# A minibinder against a barstar domain protein from Tetrasphaera

A tryptophan stood out on one of the target's helices, offering a broad aromatic face among alanines, leucines and glutamates. That target was a barstar (barnase inhibitor) domain-containing protein from Tetrasphaera, and its designed partner was a minibinder of 66 residues. Every structure and outcome here came from computer predictions, judged at the interface, and none was measured.

The target sequence: MTPARPHVRGELSWITSGPAYCVEVSALEVLEEFLDAHGYTVVALDGEQMTTRATTFDELRRAFALAPWCGDNWDAVNDCLGEFVHAHDGQLVAIVWCNQDVAAANAPATSAEVGWALLEVVLGRMPSLGPNCPWRIHADLFLTGQGEDYDRPPPKRLPLPGPVECPVCGEMEGVPILRGLPMPMVQEAAREHRAVLRGCIVSPEDDNWFCRACAWEWR

The starting binder: MTDEDREHLERISAESRQKAKDEAAELREQYPDYNVRVILVPIPLRDENGPLKLYFPVVMASPKKR

In silico complex, binder last:
């Protein structure tokens, strides 16, 4: 029986965008608690063991328990990873690449190839998938390391004009009125009072400015 | 990172982009009731100048709203 799939970013609000989630080493305990609480089968790769092409294939075979005849080439490994996905169908699988920063520093080209192969596992590009396979997530991938490259990036700020002079009260408190479906960057601008949100209906007579001091709206 | 490594990564990137485009086109034809998107997934890398990211395209699909 397949457990309900958790919404990773909804429960780990500090995490980066998926489907390959970056986790700074200071947050590994929180990640491990999340995975345990939701009953994930965990495949752990150790980037400290992935410093050459040969040791990388050794670590992949060890972590995924691949067949001993799985050779040191991507055709062989990808076939074996397909068997892994098939064998774990209906389970919550987490692939945790510990010390990914170490692997990336010591074997950058090989680490990129691993990243690509693991993304293919996440998305299950296997012939054995049924009519709905292209949109099924087969695993959650976590890339771990030290430093800001593994932290959530700061949100970009929406560039906006203002404040401008209010024609009624004279204060420099006029901010734009934004309409339509609010993107996260737009919502943030409104929370910071750099803009005001209105509904999705747009008219040529709509006001474009709102005064934060007196609430007057104009052109 | 060597010049050979950079050329290899560029080749992987170009191949992955073409594969994603071909897969997305096939899925749109096979599943007309789905929205098929290609998203870019950053994978952290490092070279002699410090951290950098390689972006891999992946194909995602979700049912269309009715």
């Amino acid at each position: 029986m397949t457990p309900a799939r958790p919404h990773v970013r909804g429960e780990l609000s500090w995490i980066t965008s998926g489907p390959a989630y970056c986790v700074e080493v200071s947050a590994l305990e929180v990640l491990e608690e999340f995975l345990d609480a939701h009953g994930y089968t965990v495949v752990a790769l150790d980037g400290e063991q992935m410093t050459t092409r040969a040791t990388t294939f050794d670590e992949l075979r060890r972590a995924f328990a691949l067949a001993p005849w799985c050779g040191d080439n991507w055709d062989a490994v990808n076939d074996c990873l397909g068997e892994f996905v098939h064998a774990h169908d209906g389970q919550l699988v987490a692939i945790v690449w510990c010390n990914q920063d170490v692997a990336a520093a010591n074997a950058p080209a090989t680490s990129a190839e691993v990243g690509w192969a693991l993304l293919e596992v996440v998305l299950g590009r296997m012939p054995s998938l049924g009519p709905n396979c292209p949109w099924r997530i087969h695993a959650d991938l976590f890339l771990t390391g030290q430093g800001e490259d593994y932290d959530r990036p700061p949100p970009k700020r929406l560039p906006l004009p203002g404040p401008v002079e209010c024609p009624v009260c004279g204060e420099m408190e006029g901010v734009p009125i934004l309409r339509g479906l609010p993107m996260p960057m737009v919502q943030e601008a409104a929370r910071e009072h750099r803009a005001v949100l209105r509904g999705c209906i747009v008219s040529p007579e709509d006001d474009n400015w709102f005064c934060r001091a007196c609430a007057w709206e104009w052109r | 990172m060597t010049d050979e490594d950079r050329e290899h990564l560029e080749r992987i990137s170009a191949e992955s982009r073409q594969k994603a485009k071909d897969e997305a086109a096939e899925l749109r034809e096979q599943y007309p009731d789905y929205n098929v998107r290609v998203i870019l997934v950053p994978i952290p890398l490092r070279d002699e100048n410090g951290p950098l990211k390689l972006y891999f395209p992946v194909v995602m699909a979700s049912p269309k709203k009715r």

The binder laid a helix along the target's A109, E113 and W116, while its two strands covered the neighbouring nonpolar surface. Each variant was made from the best design so far, the incumbent, and compared with it. All mutations were in the binder.

## Around the target's alanine-rich stretch

The first variant changed L to F at position 45, in the first strand, where the leucine rested against the target's P108 and A112. It ranked far worse, and the starting design stayed. The binder could not be placed reliably, so there were no new contacts to read, though the ring may have been too bulky for this spot.

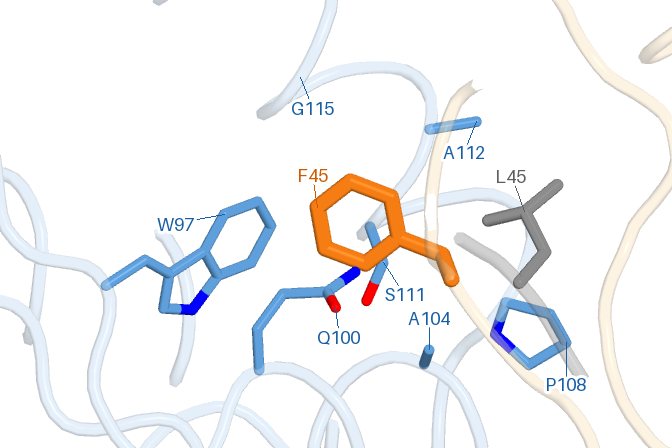
L to F at position 45 is overlaid on the earlier pose, with the old side chain gray, the new one orange, and target residues including P108 and A112 blue. Dashes in these pictures mark polar contacts in a single prediction; a bond that most other predictions lack is treated as absent in the text.

In the binder's helix, D5 lay against the target's A109. Changing D to W at position 5 was predicted to be severely damaging, and the aspartate was kept. No trustworthy arrangement of the complex emerged. Aspartate often stabilizes the beginning of a helix, so the cost may have involved the binder's own structure.

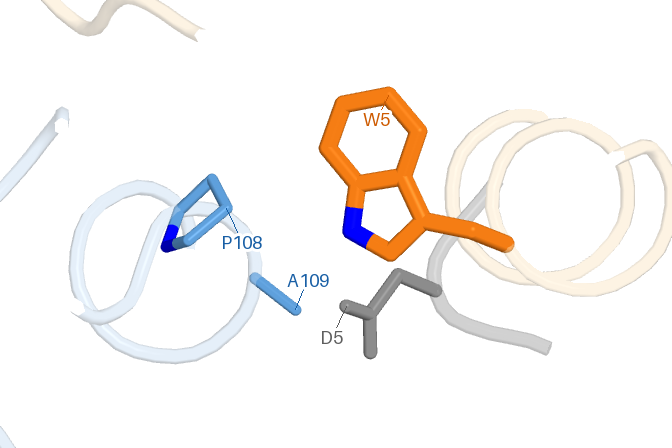
D to W at position 5 is overlaid on the earlier pose beside target P108 and A109.

The next variant combined R to Q at position 46 with L to I at position 52. The arginine had touched the target's A105, while the leucine, in the second strand, had no regular partner. Predicted affinity increased greatly, and this became the incumbent. Q46 lay against both A104 and A105 of the target, and I52 just grazed its D149. A shorter, neutral side chain plausibly suited those alanines, but the credit could not be divided between the mutations.

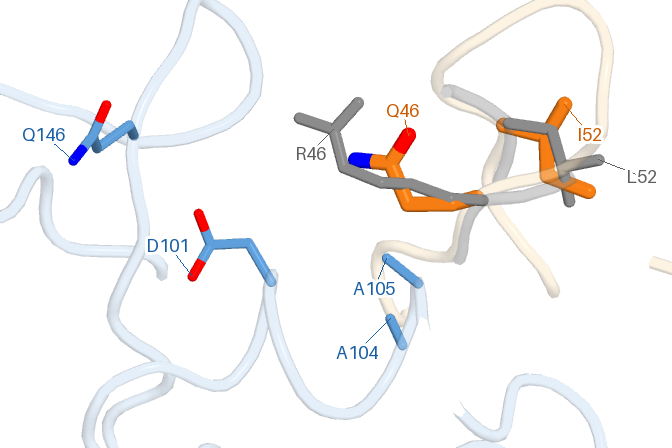
R to Q at position 46 and L to I at position 52 appear with target D101, A104, A105 and Q146.

With both carried forward, L to D at position 9 replaced a helix residue that sat on the target's A109. This was expected to hurt badly and was dropped. The prediction gave no dependable placement. A likely reason was that a carboxylate pressed against alanine would lose water without gaining a polar partner.

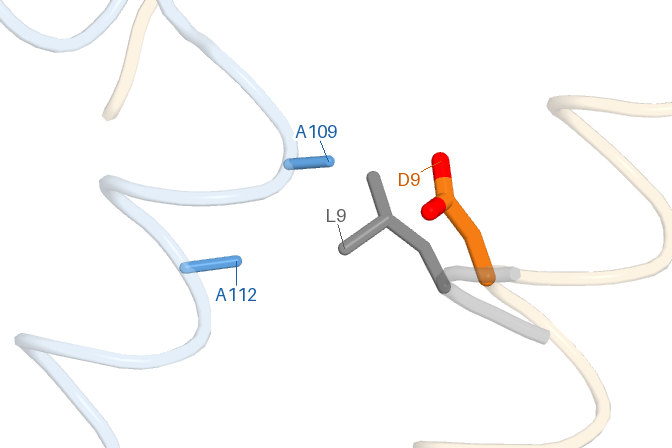
L to D at position 9 is overlaid on the earlier pose near target A109 and A112.

## The central helix and its flanks

The binder's V41 touched the target's P19, A20 and L119, and its F56 covered target A112, W116 and L119. Together, V to M at position 41 and F to M at position 56 were predicted to diminish binding sharply, and neither was kept. The binder's position became uncertain. Flexible methionines may have been poor substitutes for a branched side chain and a flat ring, although either mutation could have been responsible.

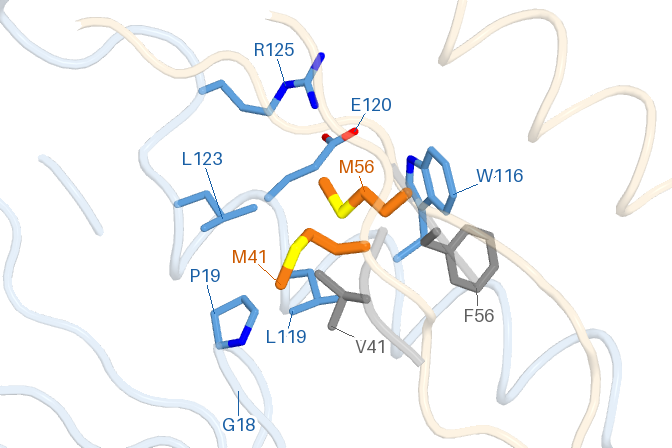
V to M at position 41 and F to M at position 56 appear with target residues including P19, W116 and L119.

Another pair followed, E to I at position 23 and V to L at position 59. The glutamate had formed a salt bridge with the target's R125, and the valine had brushed its L123 and G124. The variant ranked far below the incumbent and was set aside, with no convincing complex to inspect. Isoleucine could not have preserved the salt bridge, but that loss was never separated from the change at position 59.

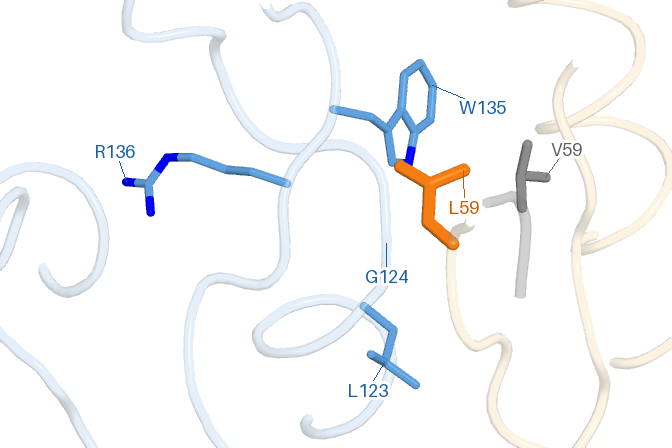
V to L at position 59 is overlaid on the earlier pose near target L123, G124, W135 and R136.

Then L to F at position 45 returned, now beside the binder's Q46, in an incumbent whose leucine touched the target's A104. Predicted affinity decreased steeply, so the leucine stayed. The ring reached target A104, P108, S111 and A112, and the binder shifted, bringing its K19 against target E120 and its I43 against target G115. The added contacts perhaps came at the price of a poorer overall fit.

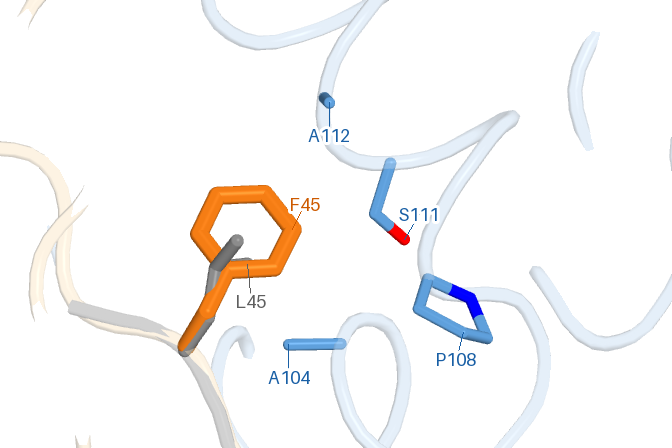
L to F at position 45 appears with target A104, P108, S111 and A112, the old binder overlaid on the new pose.

Nearby in the same strand, I43 nestled against the target's L119 and L143. The mutation I to D at position 43 was predicted to be highly damaging and was discarded. No reliable binding geometry remained, probably because a charged group was ill suited to a surface made of leucines.

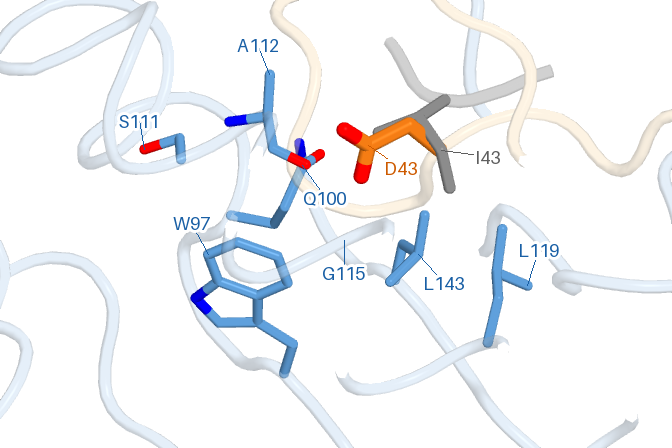
I to D at position 43 is overlaid on the earlier pose among target residues including L119 and L143.

Back on the binder's helix, I to E at position 12 altered a residue that leaned on the target's E113 and W116. This variant ranked worse, and the isoleucine was retained. E12 found no lasting partner, although the binder's L9, L45 and P57 gained contacts with target A112, S111 and W116, respectively. The glutamate presumably gave up nonpolar packing on the tryptophan and may also have been repelled by E113.

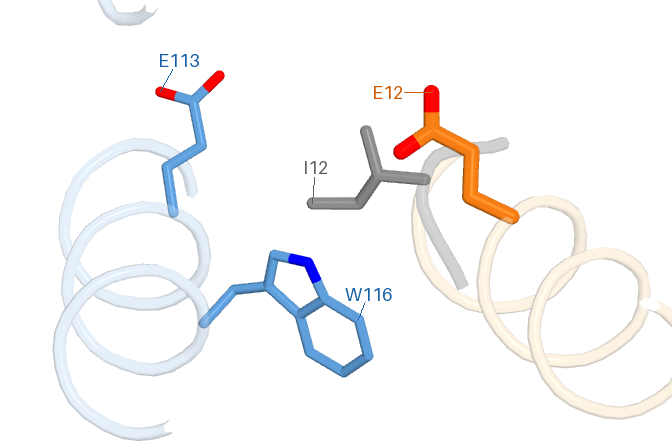
I to E at position 12 is shown with target E113 and W116.

## The outer loop and the rim of the site

In the second strand, the binder's A61 touched a different target tryptophan, W135, on a loop. Changing A to P at position 61 was predicted to be advantageous, and the variant took over as incumbent. P61 kept that contact, and the binder's M60 joined it on W135 while its L27 withdrew. Proline may have helped by stiffening the end of the strand and presenting its ring to the aromatic surface.

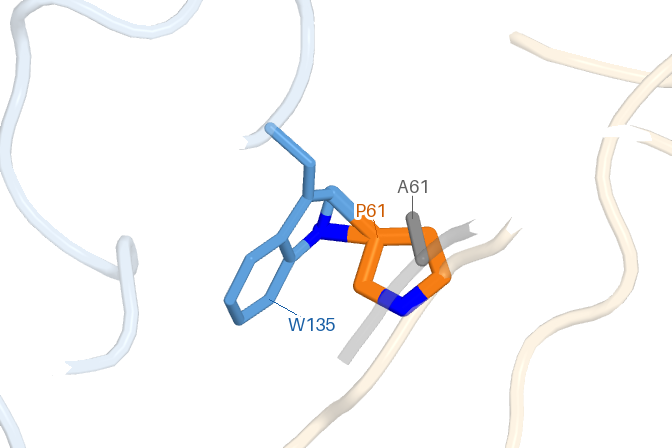
A to P at position 61 is shown beside target W135.

On that background came Y to F at position 31 together with L to F at position 45. The tyrosine had rested on the target's P134, and the leucine on its A112. The pair was expected to hurt greatly and was not adopted. In a shifted pose, F31 met target L129 and F45 met target A104, S111 and A112, while the binder's I43 and P51 picked up target G115 and D149. Its history made F45 the likelier culprit, though F31 was never tried alone.

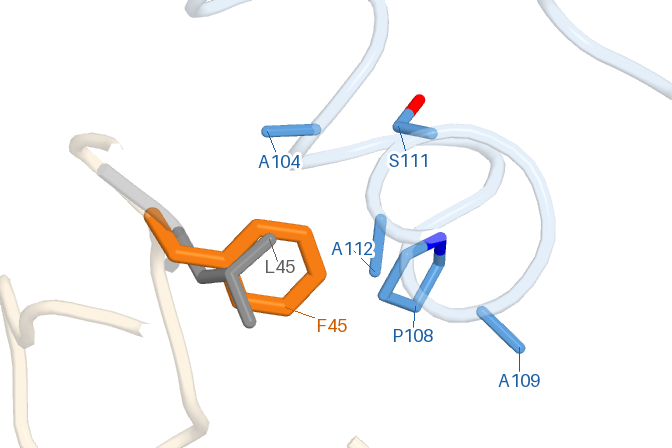
L to F at position 45 appears with target residues including A104, S111 and A112, the old binder overlaid on the new pose.

The binder's D5 by now lay against the target's P108. With D to S at position 5, predicted affinity decreased markedly, and the incumbent stood. The complex could not be modelled with confidence. Since small serine and large tryptophan had both fared badly, bulk alone seemed an unlikely explanation. A role for aspartate in stabilizing the helix fitted both results, but the contacts did not establish it.

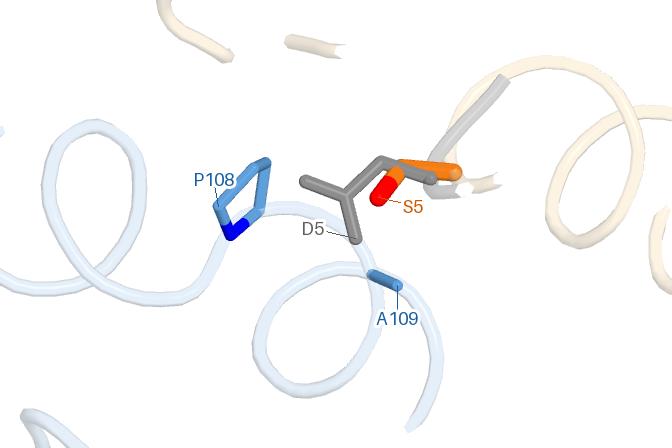
D to S at position 5 is shown with target P108 and A109.

The following variant made the change L to N at position 45, where the leucine touched the target's A112. It was predicted to be tolerated, ranking about level with the incumbent without replacing it. N45 only skimmed target A104, and the binder moved. Its L9 traded target A109 for P108, its I12 gained target A109 and A112, and its F56 and V58 lost target A112 and L123, respectively. Position 45 apparently accepted a modest polar group more readily than an aromatic ring.

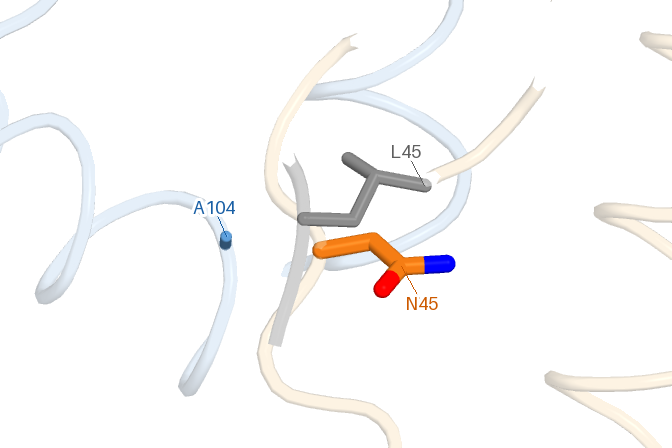
L to N at position 45 appears beside target A104, the old binder overlaid on the new pose.

The mutation L to M at position 9 revisited the leucine on the target's A109. Predicted affinity was essentially unchanged, and the leucine remained. M9 touched target P108 and A109, while the binder's D5 gained target A109 and its L45 gained target S111. Set beside the aspartate result, this suggested that nonpolar character mattered here more than exact shape.

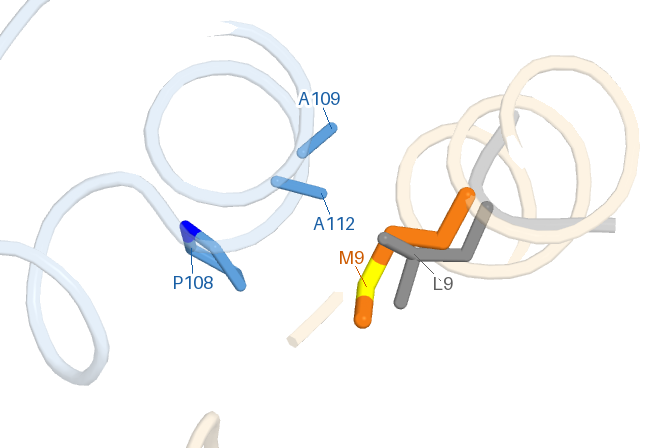
L to M at position 9 is shown with target P108, A109 and A112.

## Along the binder's strands

Next, E to R at position 26 was paired with M to I at position 60. The glutamate, in the helix, had no consistent target contact, and the methionine lay on the target's W135. The variant ranked about the same and was not carried forward. R26 came close to the similarly charged target R125, and I60 left W135 as the binder's L27 returned to it. That exchange may have offset any cost.

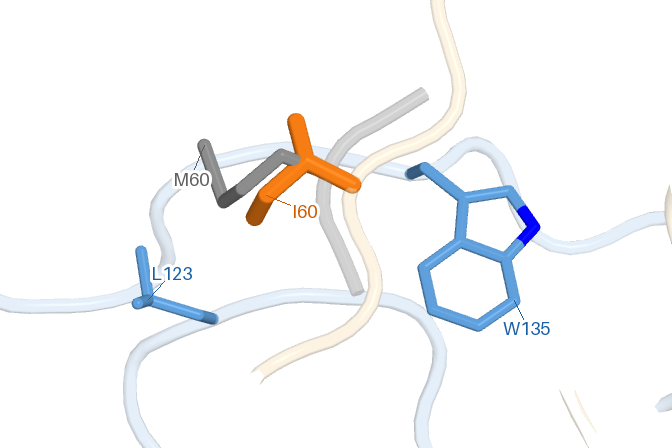
M to I at position 60 is shown with target L123 and W135.

In the first strand, I39 touched the target's P19, and Q46 its A104 and A105. Combining I to L at position 39 with Q to M at position 46 was predicted to diminish binding greatly, so both were rejected. L39 scarcely reached P19, M46 kept only A105, and the binder's E15 lost target W116. Packing seemed to have loosened at both sites, and neither mutation could be blamed alone.

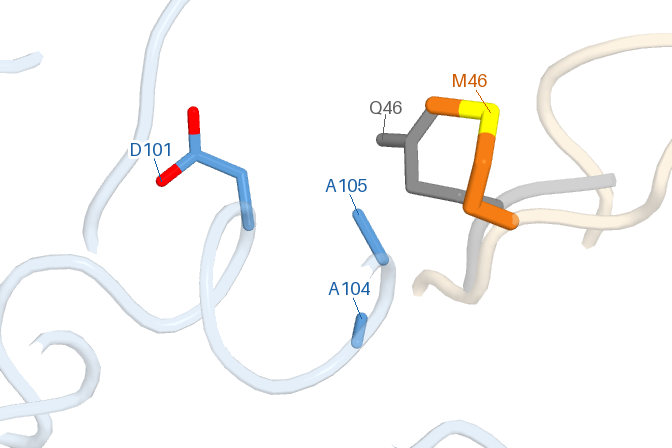
Q to M at position 46 is shown with target D101, A104 and A105.

In the second strand, F to V at position 56 replaced the ring that spanned the target's A112, W116 and L119. The variant ranked far worse, and the phenylalanine stayed. V56 still touched W116 and L119 but fell short of A112. The binder's H8, E15 and M60 lost their packing on target A109, W116 and W135, respectively. Gains elsewhere, including a salt bridge from binder K53 to target D149, did not compensate. Valine was probably too small to fill this central space.

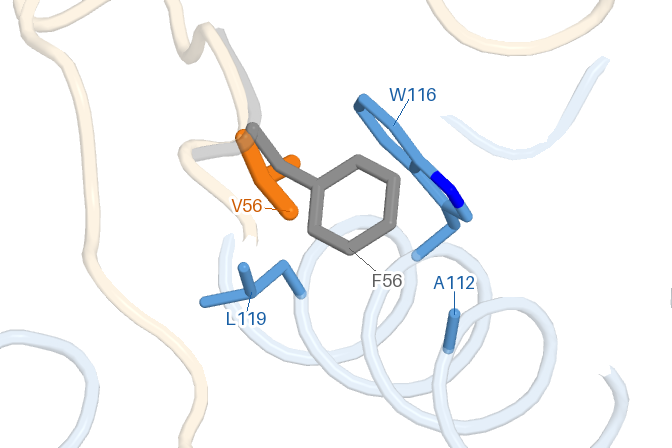
F to V at position 56 is shown with target A112, W116 and L119.

## The whole interface

The best design overall was: MTDEDREHLERISAESRQKAKDEAAELREQYPDYNVRVILVPIPLQDENGPIKLYFPVVMPSPKKR

It carried R to Q at position 46, L to I at position 52 and A to P at position 61. It ranked far better than the start, and its interface was predicted with confidence.

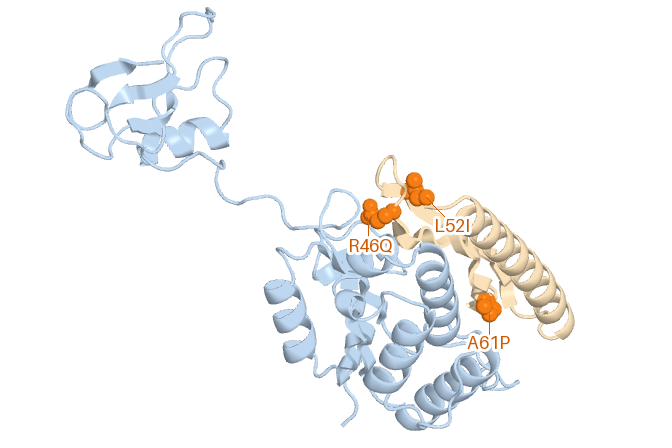
The final complex is shown with the target pale blue, the binder pale orange, and side chains that differ from the start as orange spheres.

The predictions favored a binder that covered the target's W116 and L119 with well-fitted nonpolar side chains: a large ring at position 56, and isoleucine over an acidic residue at positions 12 and 43. The binder's I39 and V41 extended that surface to target P19, though they were changed only alongside other residues. Its P44, never varied, made a backbone hydrogen bond to target Q100.

Around this core, the predictions favored aspartate at position 5, leucine or methionine at position 9, proline at position 61 against target W135, and glutamine at position 46 together with isoleucine at position 52. Position 45 accepted leucine or asparagine. They disfavored phenylalanine there, a small side chain at position 56, and negative charge at positions 9, 12 and 43, where the binder met the target's nonpolar surface.